Client: A tyrosine on a strand near the target's C-terminus meets side chains from two binder helices. The target is a DUF961 domain-containing protein from Bacillota, and the design is a 73-residue minibinder.

Target sequence: MELKFVVPNMEKTFGNLEYAGENEVVQRRINGRMTAVSRSYNLYSDVQRADDIIVVLPAEAGEKHFQPEQKVKLINPRITAEGYKIGTRGFTNYILLADDMLPAENK

Starting binder: SEADKVIKDFVNFVKKEIKKEKEEDKEKAKKIYYMFLYALTIPMNGREVTLSDKEHEKLAKKLEKVYKEIFGD

Co-folded model of the target and the binder:
Amino acid sequence: MELKFVVPNMEKTFGNLEYAGENEVVQRRINGRMTAVSRSYNLYSDVQRADDIIVVLPAEAGEKHFQPEQKVKLINPRITAEGYKIGTRGFTNYILLADDMLPAENK
Amino acid sequence: SEADKVIKDFVNFVKKEIKKEKEEDKEKAKKIYYMFLYALTIPMNGREVTLSDKEHEKLAKKLEKVYKEIFGD
């Protein structure tokens, strides 16, 4: 089975998500200028308390500046696979992607 | 049924990934389990398949058995 993506039940998998801070900005030098490609953020899940949850957003979503512990929601969340190697052994990182991240408000 | 075959294939995929990762990082292997436990839409033959509520529950029950088998809970 080739895994392209999995759409999780967000409520059961992650429950309520809270903003925990910036994680990483992936940049690429394009014509001598550093350009953001993606931005990732740390989130806290009240269901998966053991570790921070990292979500990766495209640069088109812009910079996100939330208050610590502010409740957030993800737009079009999905889990995908990214392969890597340690020596000759192959491994997979499972990455939570979303198109955007917004305040979780009842509207 | 088609849903049963999709669920079986996905459970086997998750089981293989968890076993592989457990050798290097037991906590990462548990994260993989939790990320997929409540999968709603999963891939099948180049397409995505969205599970019904009953199929969703069946998948979760099978993955819980995989977790217990691998981690001994």

Consultant: That is the target's Tyr94. The binder also pairs a strand with the target's N-terminal strand, around Val7. All structures and binding effects here are computed, with nothing measured in a laboratory.

Client: Each round edits the best binder so far, the parent sequence. The first puts aspartate in place of Glu24, methionine in place of Phe36 and valine in place of Ala39. On the target, Glu24 meets Arg89 and Phe91; Phe36 lies against Leu3, Val6, Ile79 and Tyr94; Ala39 grazes Val6 through Pro8.

Consultant: Predicted affinity is about level, so the parent sequence stays. Asp24 keeps both partners, Met36 loses the target's Leu3 and Ile79, and Val39 settles against its Val6. Small gains and losses may cancel.

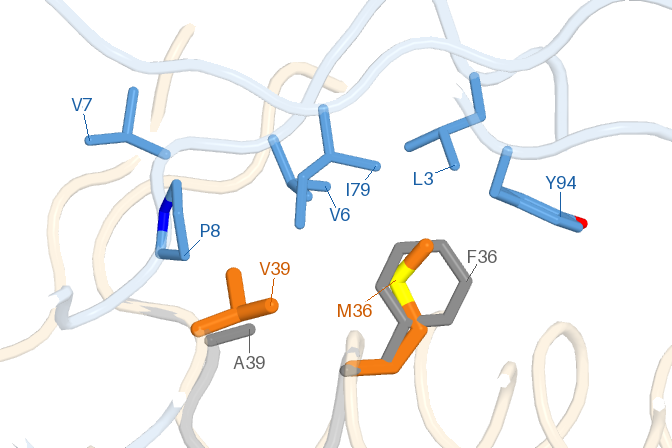
Methionine in place of Phe36 and valine in place of Ala39, with old side chains gray, new ones orange, and target residues including Val6 and Tyr94 blue. Throughout, dashed lines are the polar contacts of just the one model drawn; the discussion ignores those that don't recur across predictions.

Client: What about phenylalanine in place of Ile32, isoleucine in place of Met35 and alanine in place of Pro43? In helix 2, Ile32 and Met35 touch the target's Tyr94, with Met35 also reaching Ile79. Pro43, in strand 1, touches its Leu3.

Consultant: The variant is predicted to bind far worse, with no reliable placement on the target. Reshaping two side chains beside Tyr94 may spoil the fit, but no edit is isolated.

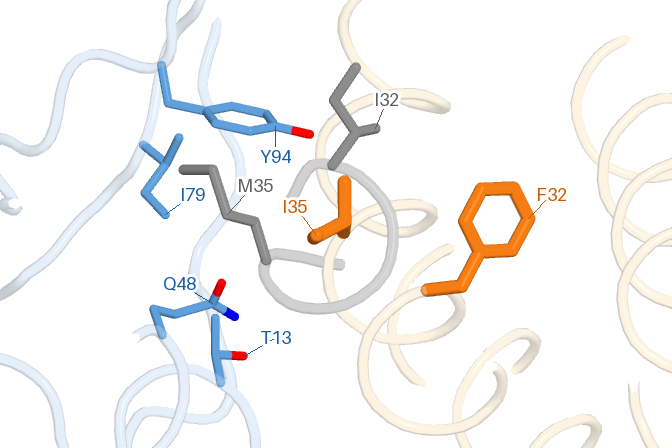
Isoleucine in place of Met35 and phenylalanine in place of Ile32, with target Ile79 and Tyr94.

Client: Next come tryptophan in place of Glu24, asparagine in place of Lys28, phenylalanine in place of Ile42 and glutamine in place of Gly46. On the target, Glu24 pairs with Arg89, Lys28 hydrogen-bonds to Tyr84, Thr92 and Asn93, Ile42 touches Val6, and Gly46 skims Lys4.

Consultant: Predicted affinity decreases sharply, and the complex is too uncertain to read contacts from. Losing the charged side chains at 24 and 28 could contribute, as could the added bulk.

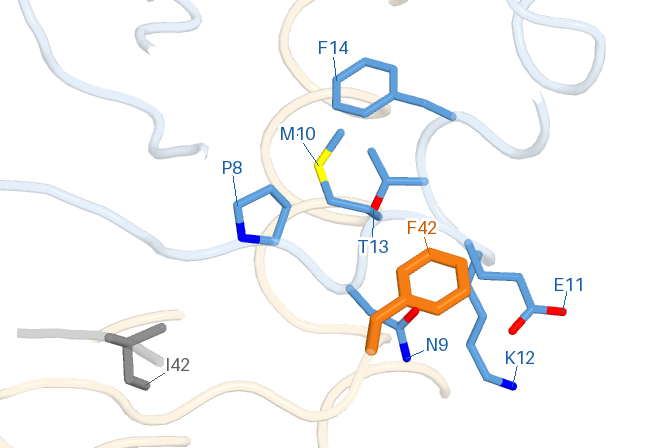
Phenylalanine in place of Ile42, overlaid on the parent's pose, with target Pro8 through Phe14.

Client: And proline in place of Glu21, lysine in place of Tyr38, and alanine in place of both Leu40 and Pro43? Glu21 brushes the target's Phe91 and Pro43 touches its Leu3. Tyr38 and Leu40 make backbone hydrogen bonds to its Asn9 and Val7, respectively.

Consultant: This one is predicted to bind far worse and finds no dependable orientation. Proline lacks the amide hydrogen a helix needs and may distort helix 1, though any of the four edits could matter.

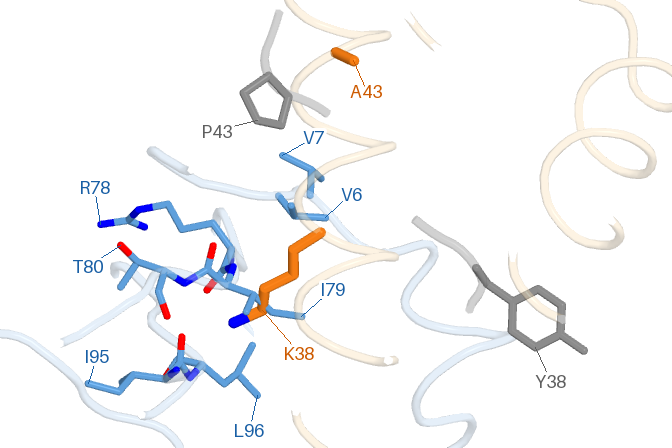
Alanine in place of Pro43 and lysine in place of Tyr38, overlaid on the parent's pose, with target Val6, Val7 and Ile79.

Client: What does valine in place of Ile32 do alone? The isoleucine rests on the target's Tyr94.

Consultant: Predicted affinity decreases. Val32 still touches that ring, but with one carbon fewer it probably covers it less well. Elsewhere, the binder's Pro43 gains target Phe5, and its Ile42 loses target Val6.

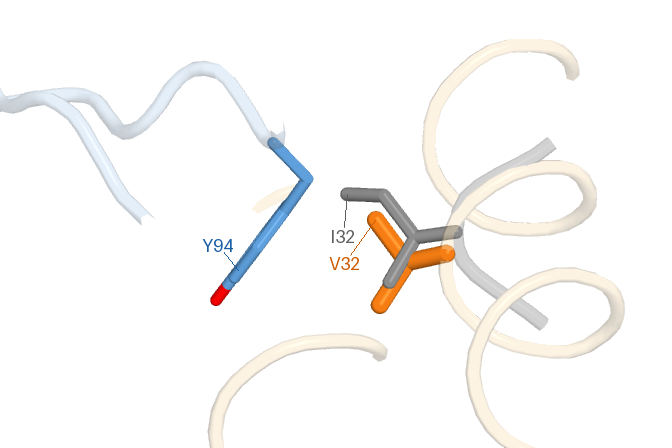
Valine in place of Ile32, with target Tyr94.

Client: And aspartate in place of Lys31, which forms a salt bridge from helix 2 to the target's Asp51?

Consultant: There is a large decrease in predicted affinity, with no trustworthy complex. This single edit sets two negative charges face to face, so repulsion probably replaces attraction.

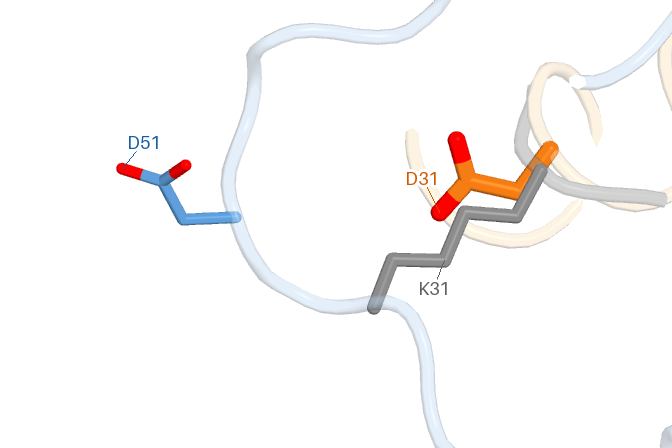
Aspartate in place of Lys31, with target Asp51.

Client: Helix 1 now gets methionine in place of Phe10, histidine in place of Phe13 and arginine in place of Lys20. On the target, Phe10 covers Met1 and Val6, Phe13 covers Leu3 and Tyr94, and Lys20 just reaches Gly90 and Thr92.

Consultant: The design is predicted to bind much worse, and its position is unresolved. Replacing both phenylalanines may weaken the hydrophobic cluster, although the arginine's effect cannot be separated.

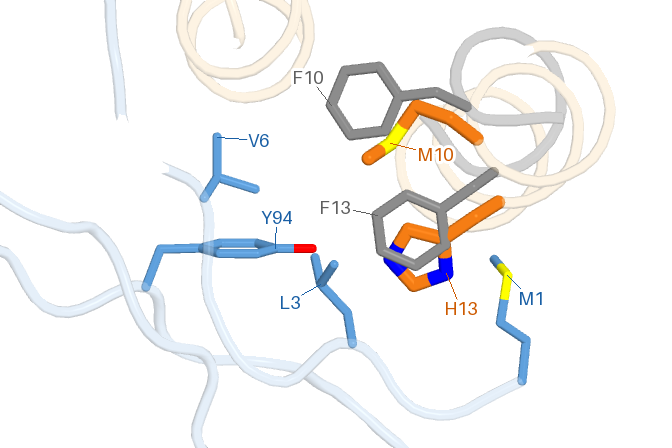
Histidine in place of Phe13 and methionine in place of Phe10, with target Met1, Leu3, Val6 and Tyr94.

Client: How about arginine in place of Ala39, the loop residue lightly touching the target's Val6, Val7 and Pro8?

Consultant: Predicted affinity decreases steeply, leaving no clear binding mode. Valine seems tolerated here in the first round, so the trouble is probably arginine's length or charge beside a nonpolar surface.

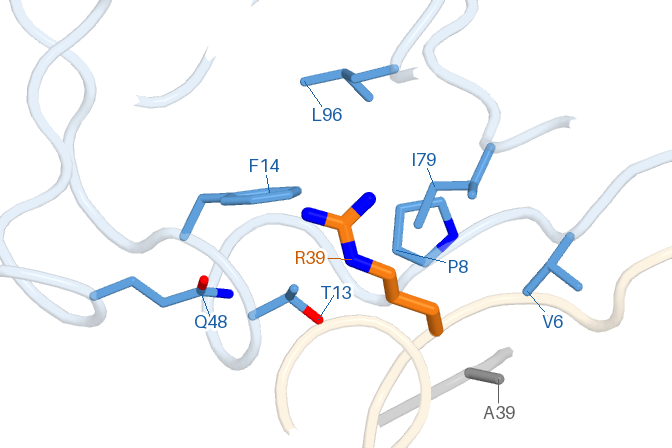
Arginine in place of Ala39, overlaid on the parent's pose, with target Val6, Pro8 and Phe14.

Client: Then take threonine in place of Asp9, arginine in place of Lys28, aspartate in place of Ile42 and methionine in place of Glu48. In order, the old residues meet the target's Met1, the Tyr84 and Asn93 area, Val6 and Phe5.

Consultant: That combination is predicted to bind far worse, without a credible arrangement of the chains. Aspartate beside the target's hydrophobic Val6 is one plausible cost among the four edits.

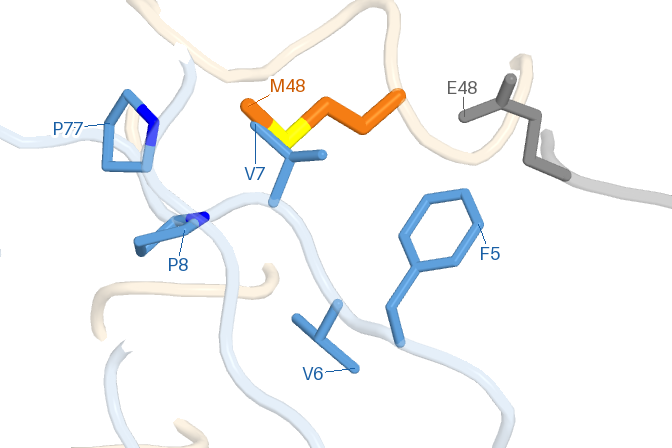
Methionine in place of Glu48, overlaid on the parent's pose, with target Phe5 through Pro8.

Client: What happens with glutamate in place of Pro43, the strand residue against the target's Leu3?

Consultant: Predicted affinity increases, and this becomes the parent sequence. Glu43 makes backbone hydrogen bonds with the target's Lys4 and Phe5 and lies against both. Removing proline frees a backbone amide, which likely extends the strand pairing. The binder's Met44 also gains target Glu2, while its Lys28 lets go of target Thr92 and Asn93.

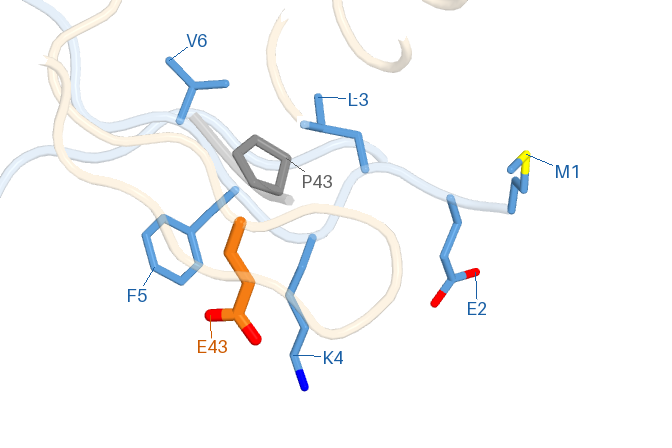
Glutamate in place of Pro43, with target Met1 through Val6.

Client: On that background come arginine in place of Glu24, methionine in place of Phe36 and glutamine in place of His56. Glu24 pairs with the target's Arg89, Phe36 spans its hydrophobic patch, and His56, in helix 3, has no steady partner.

Consultant: The design is predicted to bind better, and all three edits carry forward. Arg24 hydrogen-bonds to the target's Tyr84 and leans on its Phe91, while Gln56 bonds to its Asn9. Met36 again keeps only Val6 and Tyr94. The new polar contacts may outweigh that reduced coverage, but credit belongs to the set.

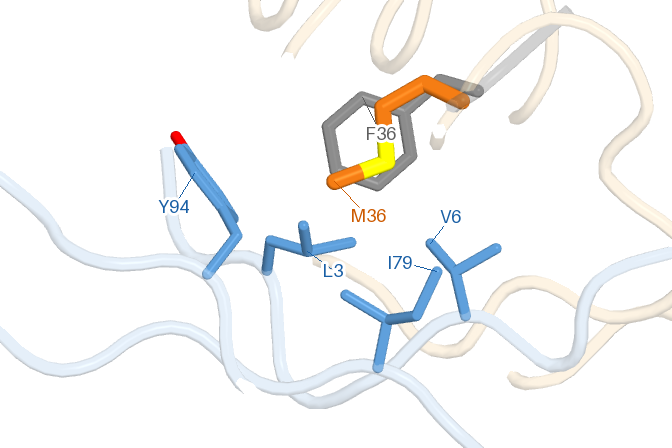
Methionine in place of Phe36, with target Leu3, Val6, Ile79 and Tyr94.

Client: Next are lysine in place of Arg24, valine in place of Ala39 and proline in place of Glu43. Arg24 holds the target's Tyr84 and Phe91, Ala39 grazes its Val6, and Glu43 pairs with its Lys4 and Phe5.

Consultant: Predicted affinity decreases greatly. Lys24 keeps Phe91 but loses Tyr84, Val39 touches Val6, and Pro43 contacts the target strand without the backbone bonds. The missing hydrogen bonds are the likely cause.

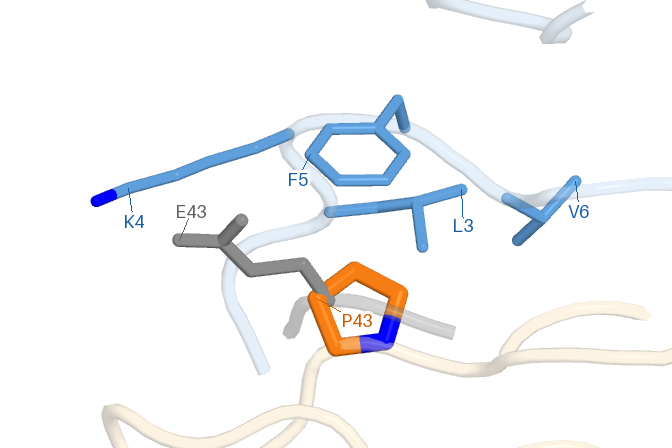
Proline in place of Glu43, with target Leu3 through Val6.

Client: What of asparagine in place of Arg24, lysine in place of Tyr38, methionine in place of Glu43 and glutamate in place of Met44? Arg24 and Glu43 have those same partners. Tyr38 meets the target's Asn9 and Lys12, and Met44 covers its Met1, Glu2 and Leu3.

Consultant: Together they are predicted to bind far worse. The first three positions keep their contacts, but Glu44 retains only Met1. Its charge may suit the target's Glu2 and Leu3 poorly, and Lys38 may repel the target's Lys12.

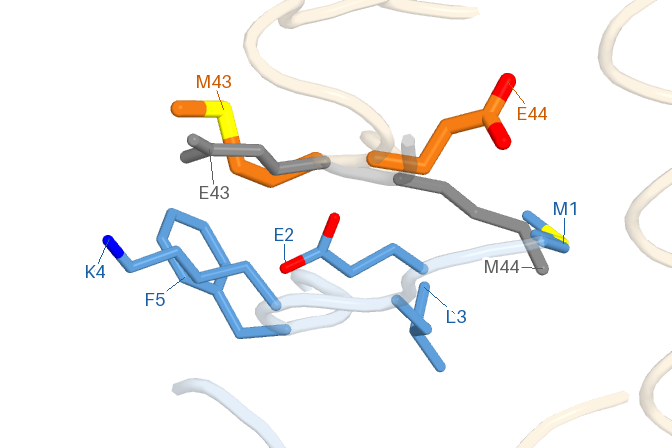
Methionine in place of Glu43 and glutamate in place of Met44, with target Met1 through Phe5.

Client: Consider phenylalanine in place of Arg24, glutamate in place of Lys28, methionine in place of Tyr38 and lysine in place of Ile42. On the target, Arg24 and Lys28 both bond to Tyr84, Tyr38 meets Asn9 and Lys12, and Ile42 now only brushes Leu3 and Phe5.

Consultant: A large decrease in predicted affinity follows, and no placement is convincing. Disrupting both bonds to Tyr84 could matter, but there are no contacts to confirm it.

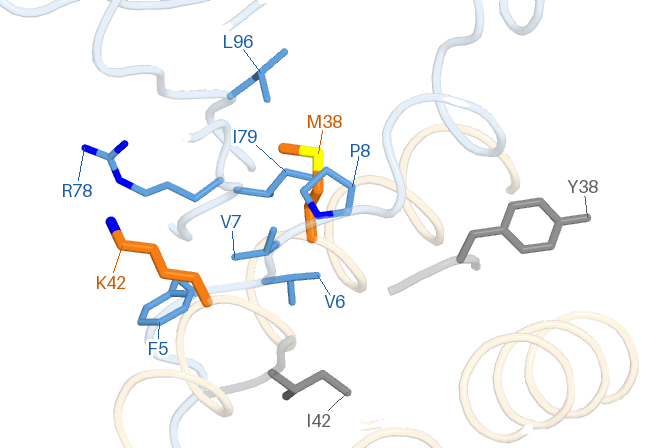
Methionine in place of Tyr38 and lysine in place of Ile42, overlaid on the parent's pose, with target Phe5 through Pro8.

Client: And tyrosine in place of Phe13, phenylalanine in place of Met36, glutamate in place of Leu40 and valine in place of Ile70? Phe13 touches the target's Leu3 and Tyr94, Met36 its Val6 and Tyr94, and Leu40 its Val7. Ile70 makes no lasting target contact.

Consultant: Predicted affinity increases, and all four enter the parent sequence. Tyr13 keeps its packing and adds a hydrogen bond to Tyr94, while Phe36 recovers the target's Leu3 and Ile79. Glu40 preserves the backbone bond to Val7, and Val70 remains outside the interface. Fuller aromatic packing plausibly helps, though no edit is tested alone.

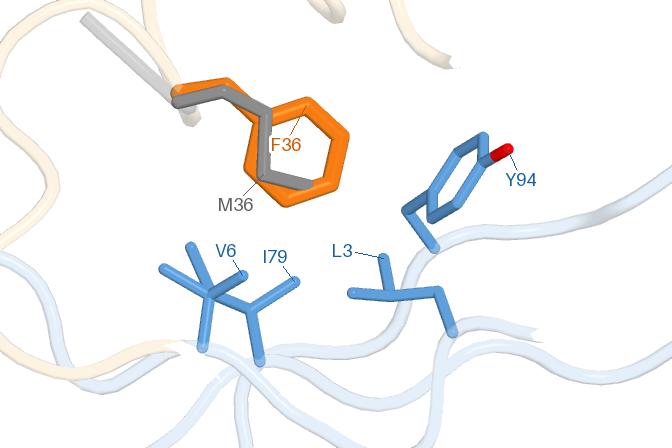
Phenylalanine in place of Met36, with target Leu3, Val6, Ile79 and Tyr94.

Client: What about phenylalanine in place of Glu43, with tyrosine in place of both Asn45 and Glu48? Glu43 now also forms a salt bridge with the target's Lys4. Asn45 touches its Met1 and bonds to its Glu2 backbone, and Glu48 rests on its Phe5.

Consultant: The variant is predicted to bind much worse. Phe43 keeps the strand pairing without the salt bridge, Tyr45 loses the Glu2 bonds, and Tyr48 has no stable partner. Salt bridges to the target's Arg89 and Asp51 also vanish, so lost polar contacts probably contribute.

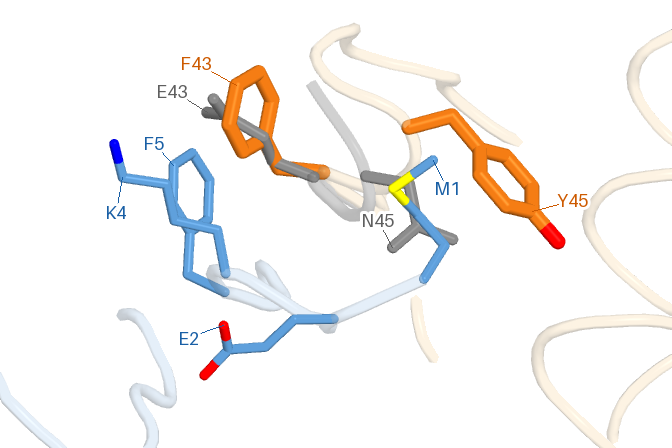
Phenylalanine in place of Glu43 and tyrosine in place of Asn45, with target Met1, Glu2, Lys4 and Phe5.

Client: And proline in place of Glu43 alone, where the glutamate engages the target's Lys4 and Phe5?

Consultant: Predicted affinity decreases. Pro43 touches the target's Leu3 and Phe5 but makes neither the backbone bonds nor the salt bridge, and the binder's Met44 slips off target Met1 and Leu3. This supports the inference that proline interrupts the pairing.

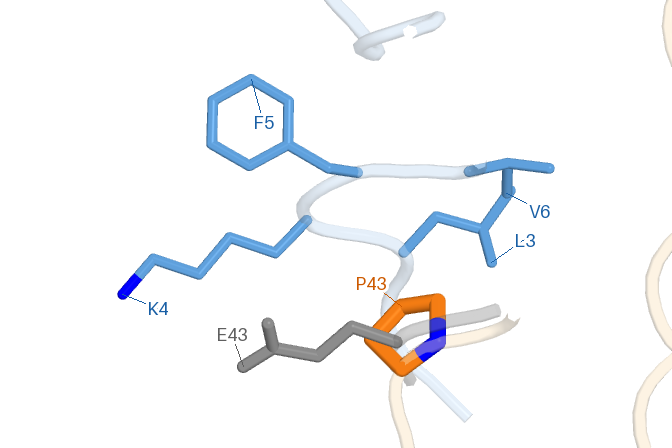
Proline in place of Glu43, with target Leu3, Lys4, Phe5 and Val6.

Client: Which design is best overall?

Consultant: The one from round fifteen, which is predicted to bind far better than the start and has a confidently modelled interface. It carries Tyr13, Arg24, Glu40, Glu43, Gln56 and Val70, with the original Phe36 restored.

Final binder: SEADKVIKDFVNYVKKEIKKEKERDKEKAKKIYYMFLYAETIEMNGREVTLSDKEQEKLAKKLEKVYKEVFGD

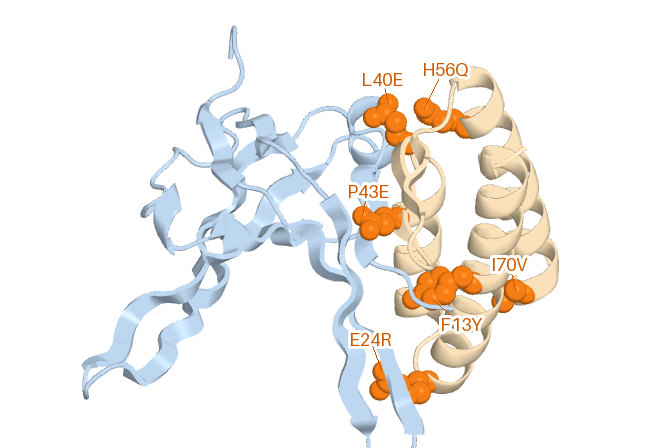
The whole final complex, with the target pale blue, the binder pale orange and side chains that differ from the start as orange spheres.

Client: So what does this target want from a binder?

Consultant: The predictions favor backbone pairing along the target's N-terminal segment, through binder positions 38, 40, 41, 43 and 45. Glutamate at 43 is the only gain traced to one edit. Methionine and phenylalanine also pair there, but appear only in designs predicted to bind far worse and cannot form a salt bridge with target Lys4.

They also favor hydrophobic cover over the target's Leu3, Val6, Ile79 and Tyr94, supplied by the binder's Phe10, Tyr13, Ile32, Met35, Phe36 and Met44. Around that patch, they favor a positive charge at 31 facing target Asp51 and, less certainly, arginine at 24 against target Tyr84 and Phe91.

Single edits argue against proline at 43, aspartate at 31, arginine at 39 and shortening Ile32 to valine. Glutamate at 44 and tyrosines at 45 and 48 also look unfavorable, though that evidence comes only from combined edits.